The target is dihydrofolate reductase from Pediococcus, the enzyme that reduces dihydrofolate to tetrahydrofolate. The site of interest lies on its beta strands, where nonpolar side chains sit among polar and charged ones. The binder is an 80-residue minibinder built of helices and strands.

Target sequence: MLAFIWAESKNGIIGNQNTIPWRIPDDTSYFKKITTGHTVIMGRKTFESFGAKPLPNRLNVILTRQKTLKETKNLKVSHSVSDLLKTYNSTTELVFVIGGKQIYQQFYPYVKRLYRTYIDQNFSGDTHMIPIDYSEWQLIKTVLGHGPKTNPIAHTFEVYERINTDSANE

Starting binder: DDDDLEEALRYIRLLFFEKDGQRYARVSRRKLAEIARKKGYRNADALMMSLIRYVNEKYGQDYRVIAMEIEGEDYIVTLA

The two are predicted to dock like this:
């Protein structure tokens, strides 16, 4: 089952110059907790933003047109969304799409769960999340985030499920 | 707005309970959906998120909502 995981500001920012414009250790820990032990799918720019190193304890799948990226035990390369859909769209296990914006756009028709960190502050940035019509999604869980006592940034972890019309299959 | 949220709080029946020293409230999803429709919210979820924010801002000294989950026909809200 495909899921999105991301953090966005109040004004919809998810990145600036291929970096994250905020520092929220609570969100970094949450991302690790949620994705560890799962497959993660990302574009090349997102992979490079992690220092071109696979995230530990996860199968990293890089979606890229480049054919020179070498695979390792925990790093796989794919050249097409359709191949990834054949492998991951029908699994019971969660598979996380972790960005960037173009990768979210390509997987959005197939994603069934959203893990959104909402950051209740505006930030300057050059990259916004794709438009999501939340009327098509059911909020199933929210958790108030916490941070250091000095300079806390208010944030909430949200989990949504796509409203499934397939449950009307009879 | 804040007036609509205060009205919603007065009309919902919060069923408070405690489990293992943790306080909870049970809120009917159907009842929130009815109020959301009347007040122009997109759906029950949108109203619920607005209520959580409102309660934490206005009443956060006494009632702080720290989590919410769906259980059947209800929202289960965790209170600190």
């Amino acid at each position: 089952m495909l899921a999105f995981i991301w953090a966005e500001s109040k004004n919809g920012i998810i990145g600036n110059q291929n970096t994250i414009p905020w520092r929220i250790p609570d969100d970094t820990s949450y991302f690790k907790k949620i994705t560890t032990g799962h497959t993660v799918i990302m574009g090349r720019k997102t992979f490079e933003s992690f220092g071109a190193k696979p995230l530990p304890n996860r199968l990293n799948v890089i979606l890229t047109r480049q054919k020179t990226l070498k695979e390792t035990k925990n790093l796989k390369v794919s050249h097409s969304v359709s191949d990834l859909l054949k492998t991951y769209n029908s699994t019971t296990e969660l598979v996380f799409v972790i960005g960037g914006k173009q990768i979210y756009q390509q997987f959005y028709p197939y994603v069934k769960r959203l893990y959104r960190t909402y950051i209740d502050q505006n930030f300057s940035g050059d990259t916004h999340m794709i438009p999501i019509d939340y009327s098509e999604w059911q909020l199933i869980k929210t958790v108030l985030g916490h941070g250091p006592k000095t300079n806390p940034i208010a944030h909430t972890f949200e989990v949504y499920e796509r409203i499934n019309t397939d449950s009307a299959n009879e | 707005d804040d007036d609509d949220l205060e009205e919603a709080l007065r009309y919902i029946r919060l069923l408070f309970f405690e489990k293992d020293g943790q306080r909870y409230a049970r809120v009917s999803r159907r009842k929130l959906a009815e109020i959301a429709r009347k007040k122009g919210y997109r759906n029950a979820d949108a109203l619920m998120m607005s209520l959580i924010r409102y309660v934490n801002e206005k009443y956060g000294q006494d009632y702080r909502v720290i989590a919410m989950e769906i259980e059947g026909e209800d929202y289960i809200v965790t209170l600190a």

Every structure and every effect on binding described here comes from computation, and none has been measured in the lab. Each mutant is made from the running best and compared with it, beginning with the starting binder. All changes are in the binder.

What does I70E, on the binder's third strand, do?

It is predicted to be neutral, and the starting binder remains the running best. The change trades a branched, nonpolar side chain for a negatively charged one. Neither version can be placed on the target with confidence, so there are no dependable contacts to compare.

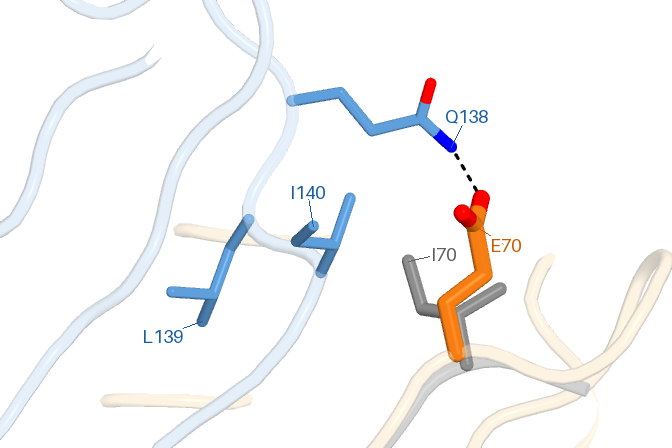
Binder change I70E, with the old side chain in gray, the new one in orange, and target residues Q138, L139 and I140 in blue. These views use one predicted model apiece and draw its polar contacts as dashes; the text goes by what most predictions agree on, which may be fewer bonds.

How does the loop mutant R42G fare?

It comes out level in the prediction and is not kept. Glycine removes a long, positive side chain and gives the loop more freedom. The binder's position is uncertain both before and after, so this says little about what the residue could do in a settled interface.

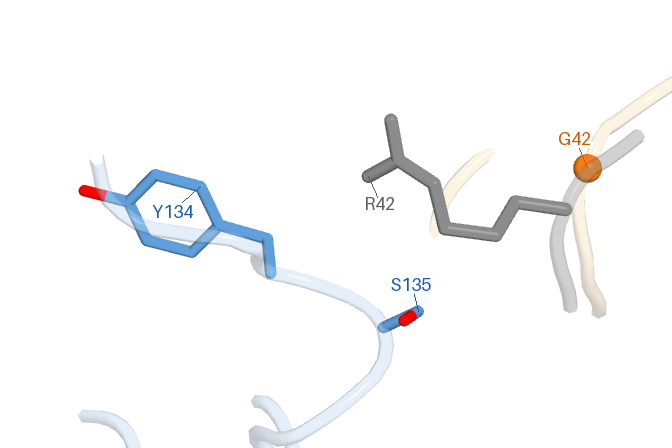
Binder change R42G, shown with target residues Y134 and S135.

What happens with R29K/M68R, in the second helix and third strand?

The pair is computed to be unfavorable and is dropped. R29K preserves a positive charge, while M68R adds one in place of a flexible, nonpolar side chain. With no reliable placement for either design, contacts cannot explain the decline, and neither change can be singled out.

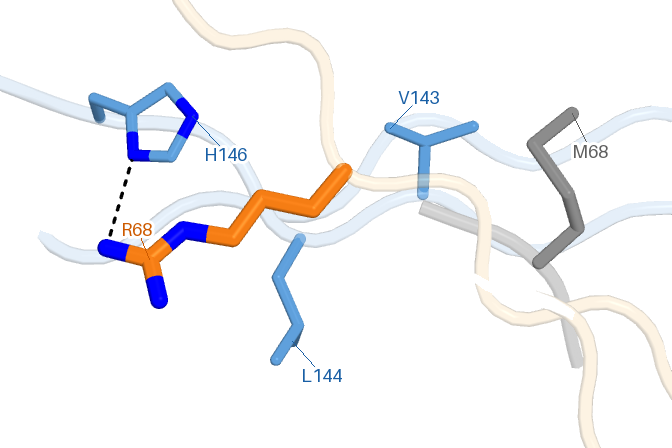
M68R, with the old binder laid onto the new pose, beside target residues V143, L144 and H146.

What is the effect of I70L on the third strand?

It is predicted to boost binding greatly, and this mutant becomes the running best. A binder that had no dependable placement now has one. Its L70 side chain rests against target Q138 and I140, and its backbone forms a hydrogen bond with the backbone of I140. Along the same strand, binder M68 and I66 make backbone hydrogen bonds to target T142 and L144. This is the pattern of two beta strands pairing side by side.

Leucine and isoleucine have the same size and similar greasiness, but leucine branches one carbon farther from the backbone. That shape may fit better against the target while letting the backbones meet. Since neither isoleucine nor glutamate gives a settled complex, both shape and nonpolar character seem to matter.

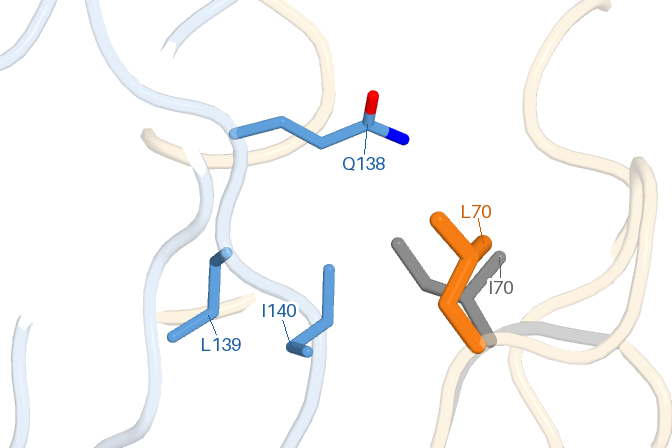
Binder change I70L, shown with target residues Q138, L139 and I140.

How do the neighboring strand changes A67Q/M68G turn out?

They come out behind in the prediction, so the running best stands. Binder A67 only grazes target T142 and V143, whereas Q67 lies against K141 and V143. At position 68, glycine keeps the backbone hydrogen bond to target T142 but loses methionine's contact with L139 and K141. Binder Y75, on the fourth strand, gains a hydrogen bond to the backbone of target L139. The lost packing and glycine's weak preference for strands may outweigh these gains, though the mutant does not separate its two changes.

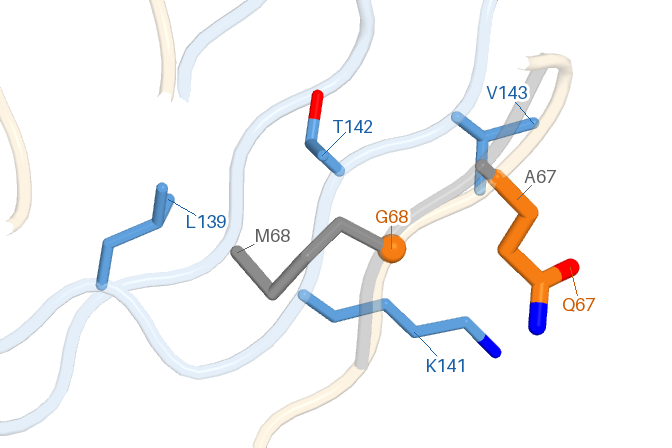
Binder changes M68G and A67Q, shown with target residues L139, K141, T142 and V143.

And M68N by itself?

This is predicted to be deleterious and is not carried forward. Like glycine, asparagine retains the backbone bond to target T142 and gives up the contact with L139 and K141. Binder Y75 again bonds to the backbone of target L139. Here the loss can be traced to position 68, which suggests that backbone pairing is only part of its job. Methionine can cover leucine and the carbon stem of lysine in a way that a short, polar side chain cannot.

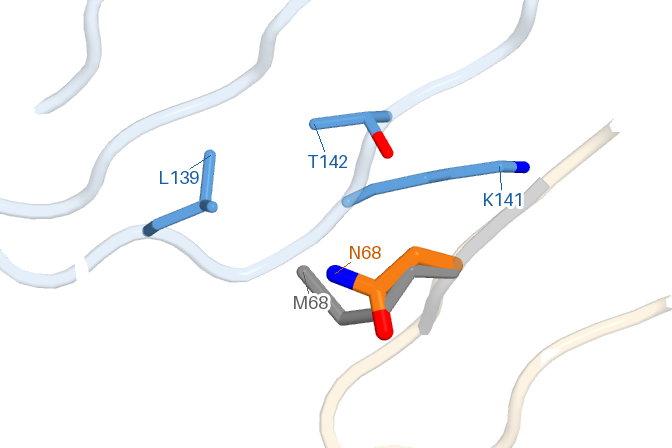
Binder change M68N, shown with target residues L139, K141 and T142.

What comes of R42M/I66V, in the loop and on the third strand?

The mutant is computed to be strongly unfavorable and is discarded. In the running best, binder R42 leans on target S135, and I66 is bonded backbone to backbone with target L144. After the changes, the binder no longer has a reliable position on the target. One change removes a charge and the other shortens a nonpolar side chain, but there are no new contacts to show which is responsible, or whether it takes both.

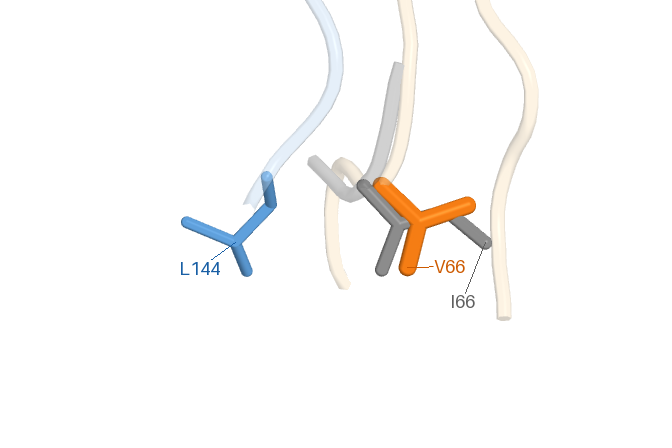
Binder change I66V, shown with target residue L144.

Where does R42S/A67V leave the design?

It is predicted to be neutral, and the running best is unchanged. Serine at 42 gives up arginine's contact with target S135 and finds no lasting replacement. Valine at 67 brushes target K141 and T142, much as alanine brushes T142 and V143. Unless the two effects cancel, neither original side chain appears to contribute much in this arrangement.

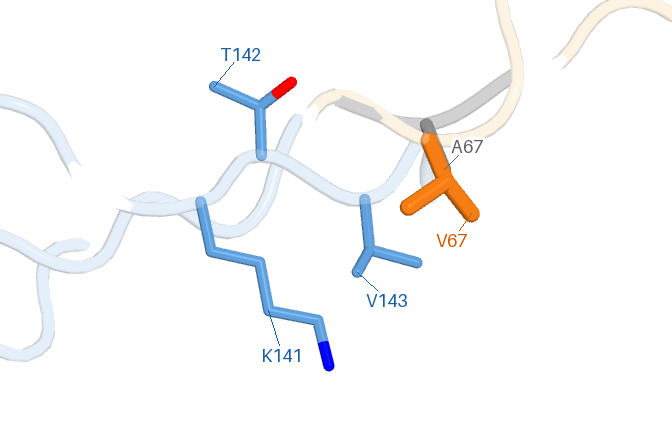
Binder change A67V, shown with target residues K141, T142 and V143.

What does D45G do in the third helix?

It is predicted to be beneficial and joins I70L in the running best. Binder D45 sits against target L139 and forms a hydrogen bond to its backbone. G45 makes only glancing contact with L139, and binder Y75 now bonds to that residue's backbone instead.

Glycine usually costs a helix some stability, so the gain may come from removing a charge beside a nonpolar leucine, where it would be partly shielded from water. The Y75 bond may help, but it also appears in the M68G and M68N mutants and so does not guarantee an improvement.

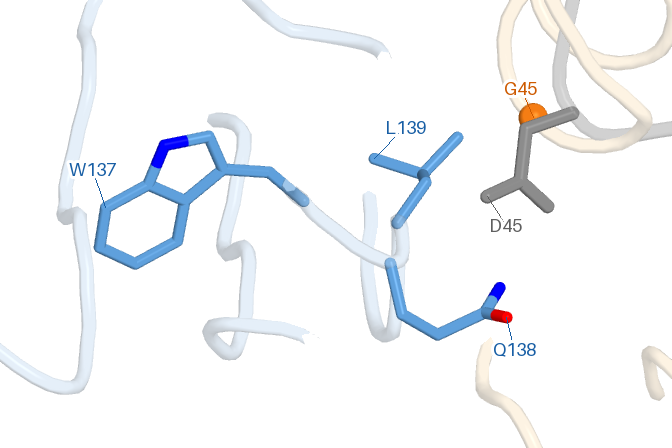
Binder change D45G, shown with target residues W137, Q138 and L139.

How does R29S/M49G, in the second and third helices, compare?

It comes out far behind in the prediction and is not kept. Binder R29 contacts target Q138 and forms a hydrogen bond with it, while M49 nestles against target L139, T142 and E158. Neither replacement holds a steady contact. Elsewhere, binder R42 leaves target S135 and M68 leaves K141, as binder N43, R53 and E69 pick up target Y134, D120 and K141, respectively.

Those new contacts do not make up the difference. Stripping out methionine plausibly leaves a gap and loosens the helix, but the serine may share the blame.

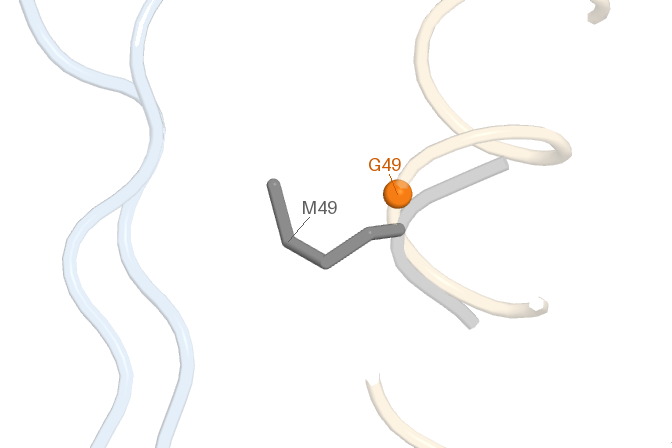
M49G, with the old binder laid onto the new pose and no target residue near enough to draw.

What about I66V alone?

The prediction is essentially unchanged, and I66 stays. Valine makes the same backbone hydrogen bond to target L144 as isoleucine, and both residues suit strands well. This casts suspicion on R42M, or on the combination, in the earlier double mutant. The inference is tentative because the running best has since acquired D45G.

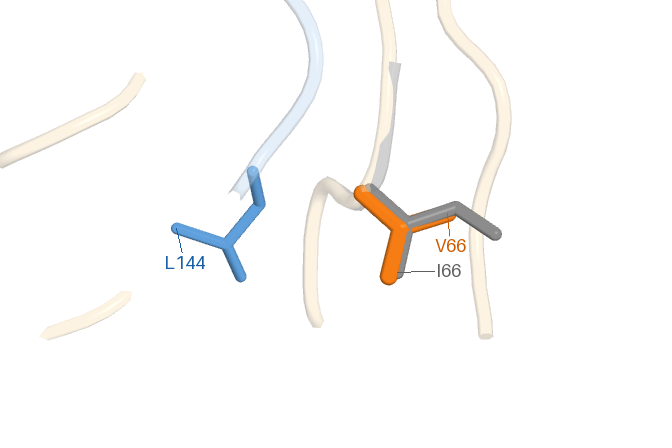
The single binder change I66V, shown with target residue L144.

What happens when A67E puts an acid on the third strand?

It is computed to be neither favorable nor unfavorable, and alanine is retained. Glutamate lies against target V143, where alanine only skims T142 and V143. The added contact may be offset by the cost of holding a charge near valine. Together with the valine tried earlier, this suggests that position 67 is fairly tolerant.

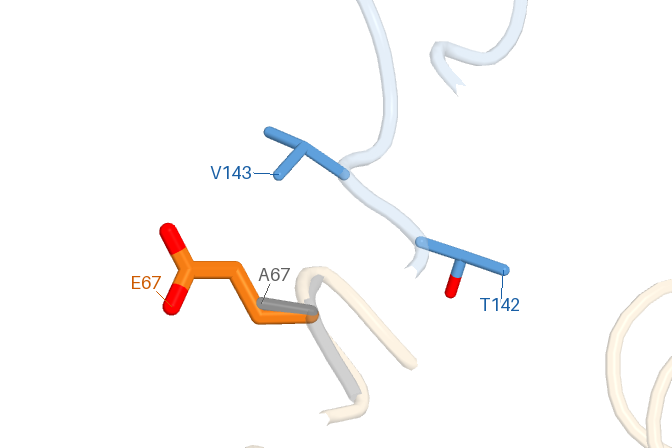
Binder change A67E, shown with target residues T142 and V143.

How does the loop respond to R42A?

The mutant is predicted to be neutral and is set aside. In the running best, binder R42 now rests on target Y134 and S135, while alanine has no persistent contact with the target. Those arginine contacts therefore seem to be worth little, perhaps because pinning down a long, flexible side chain has its own cost.

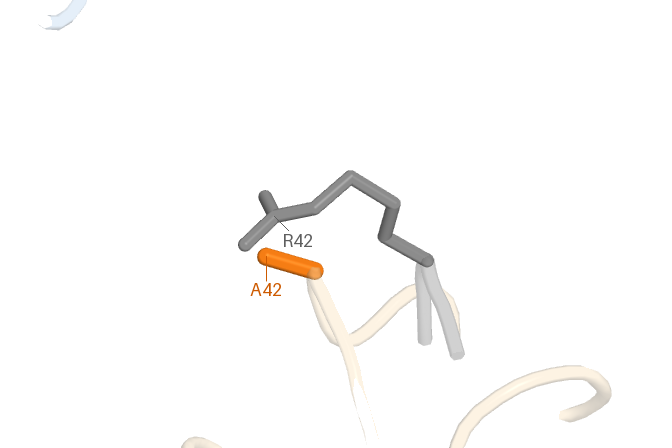
R42A, with the old binder laid onto the new pose and no target residue close enough to show.

And R42S on its own?

It also comes out level in the prediction, so R42 remains. Serine keeps contact with target S135 but not Y134, and neighboring binder N43 gains a hydrogen bond to the backbone of target W137. The loop appears able to meet the target in several roughly equivalent ways.

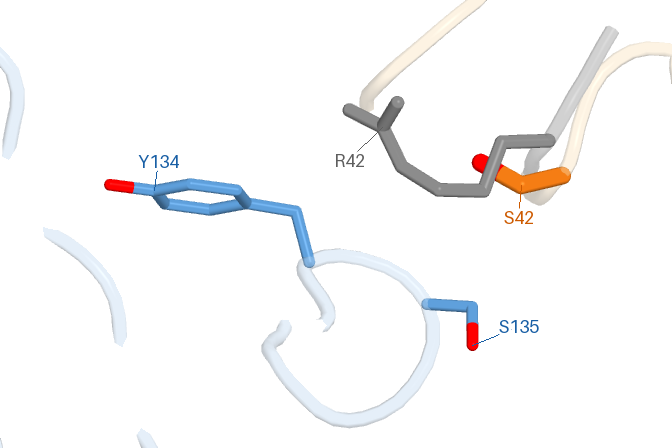
Binder change R42S, shown with target residues Y134 and S135.

What is the result of R29L/L32I, both in the second helix?

The pair is computed to be favorable, and both changes enter the running best. L29 still lies against target Q138, although it cannot make arginine's hydrogen bond. Position 32 has no steady contact with the target as either leucine or isoleucine. On the third strand, binder E69 takes over from M68 in contacting target K141.

The hydrogen bond from position 29 is evidently dispensable here. Leucine may cover Q138 with a less mobile side chain, or I32 may adjust how the helix sits within the binder. Neither change is tested alone, so the credit belongs to the pair.

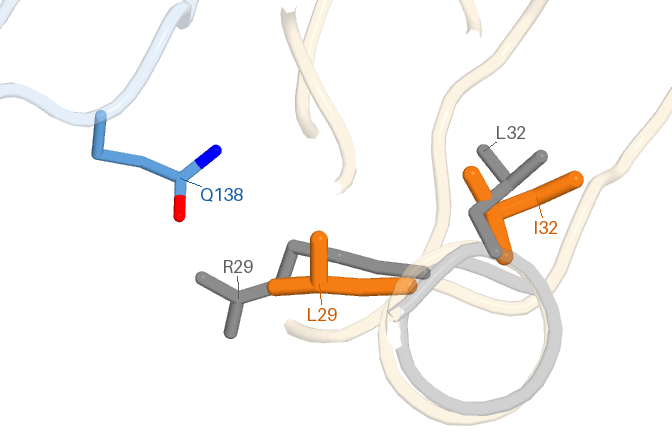
Binder changes R29L and L32I, shown with target residue Q138.

How does I52V/L70H, in the third helix and third strand, fare?

It is predicted to diminish binding sharply, and the running best holds. Valine at 52 loses isoleucine's faint contact with target T142. H70 keeps both the backbone bond and the side-chain contact with target I140, but loses leucine's contact with Q138. Binder E57 also moves away from the similarly charged target D120, which does not rescue the mutant.

Given how sensitive position 70 is, the flat, polar histidine ring is the likelier cause, although a contribution from I52V cannot be excluded.

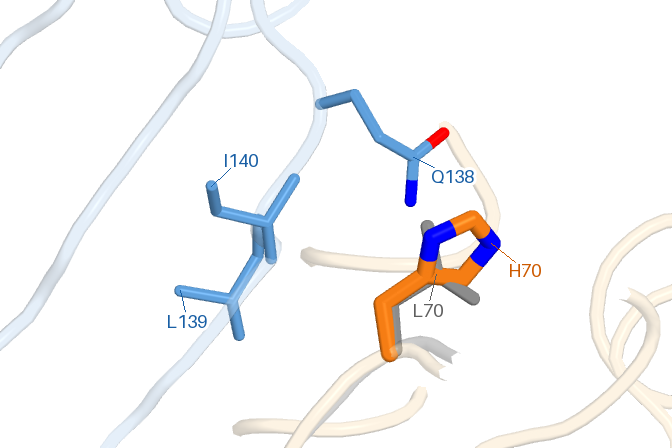
Binder change L70H, shown with target residues Q138, L139 and I140.

What do I52D/Y59R do in the third helix?

They come out ahead in the prediction, and the mutant becomes the running best. D52 loses the light touch of isoleucine on target T142, and position 59 has no stable contact before or after. The binder as a whole shifts, however. Its R42 leaves target S135, settles against Y118 and forms a salt bridge with E158, while also coming near the positive R116. Binder M49 leaves target L139 and T142 and in this pose lies against L144.

Contacts at the changed positions do not explain the gain. They may act indirectly by favoring the new pose, and their separate roles are unknown.

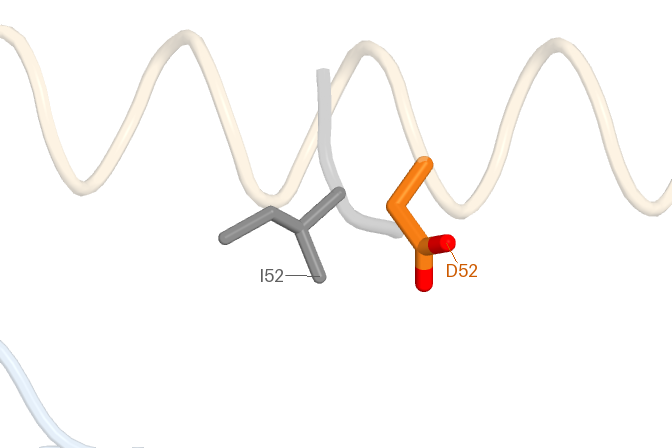
I52D, with the old binder laid onto the new pose and no target residue within drawing range.

Which design is best overall?

It is this last one, which carries R29L/L32I/D45G/I52D/Y59R/I70L. It comes out far ahead of the starting binder in the prediction, and its interface is modelled with confidence.

Final binder: DDDDLEEALRYIRLLFFEKDGQRYARVSLRKIAEIARKKGYRNAGALMMSLDRYVNEKRGQDYRVIAMELEGEDYIVTLA

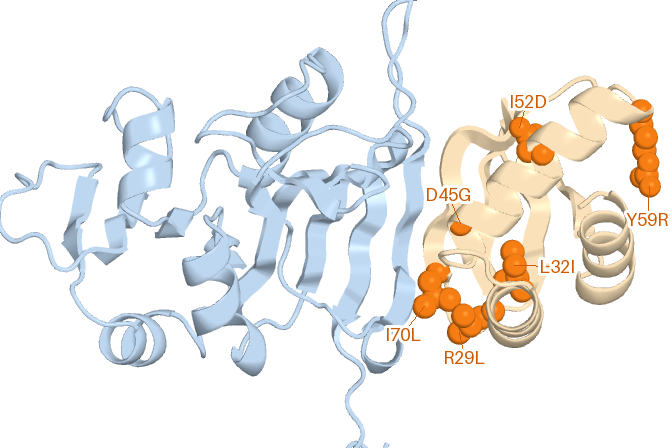
The whole final complex, with the target in pale blue, the binder in pale orange, and side chains that differ from the start as orange spheres.

What does this target want from a binder?

The predictions favor a strand that pairs with the target's own, with backbone hydrogen bonds from binder positions 66, 68 and 70 to target L144, T142 and I140. Leucine at 70, against target Q138 and I140, is the clearest preference. Position 68 does best with a long, nonpolar methionine. Position 66 accepts isoleucine or valine, position 67 tolerates some variety beside target V143, and binder E69 supplies a salt bridge to target K141.

Around that strand, the favored design has nonpolar side chains at 29 and 49, against target Q138 and L144, and glycine in place of aspartate at 45. Binder Y75 and N43 both contact target L139. Y75 also forms hydrogen bonds to target Q138 and the L139 backbone, and N43 to target E158 and Y160, though these residues, like E69, are never varied. Binder R42 can give way to alanine or serine in the earlier pose, but its final salt bridge to target E158 is untested.

The predictions argue against isoleucine or glutamate at 70 and a short, polar residue at 68. Histidine at 70, glycine or arginine at 68, glycine at 49, serine at 29 and methionine at 42 also warrant caution, though each is seen only alongside another change.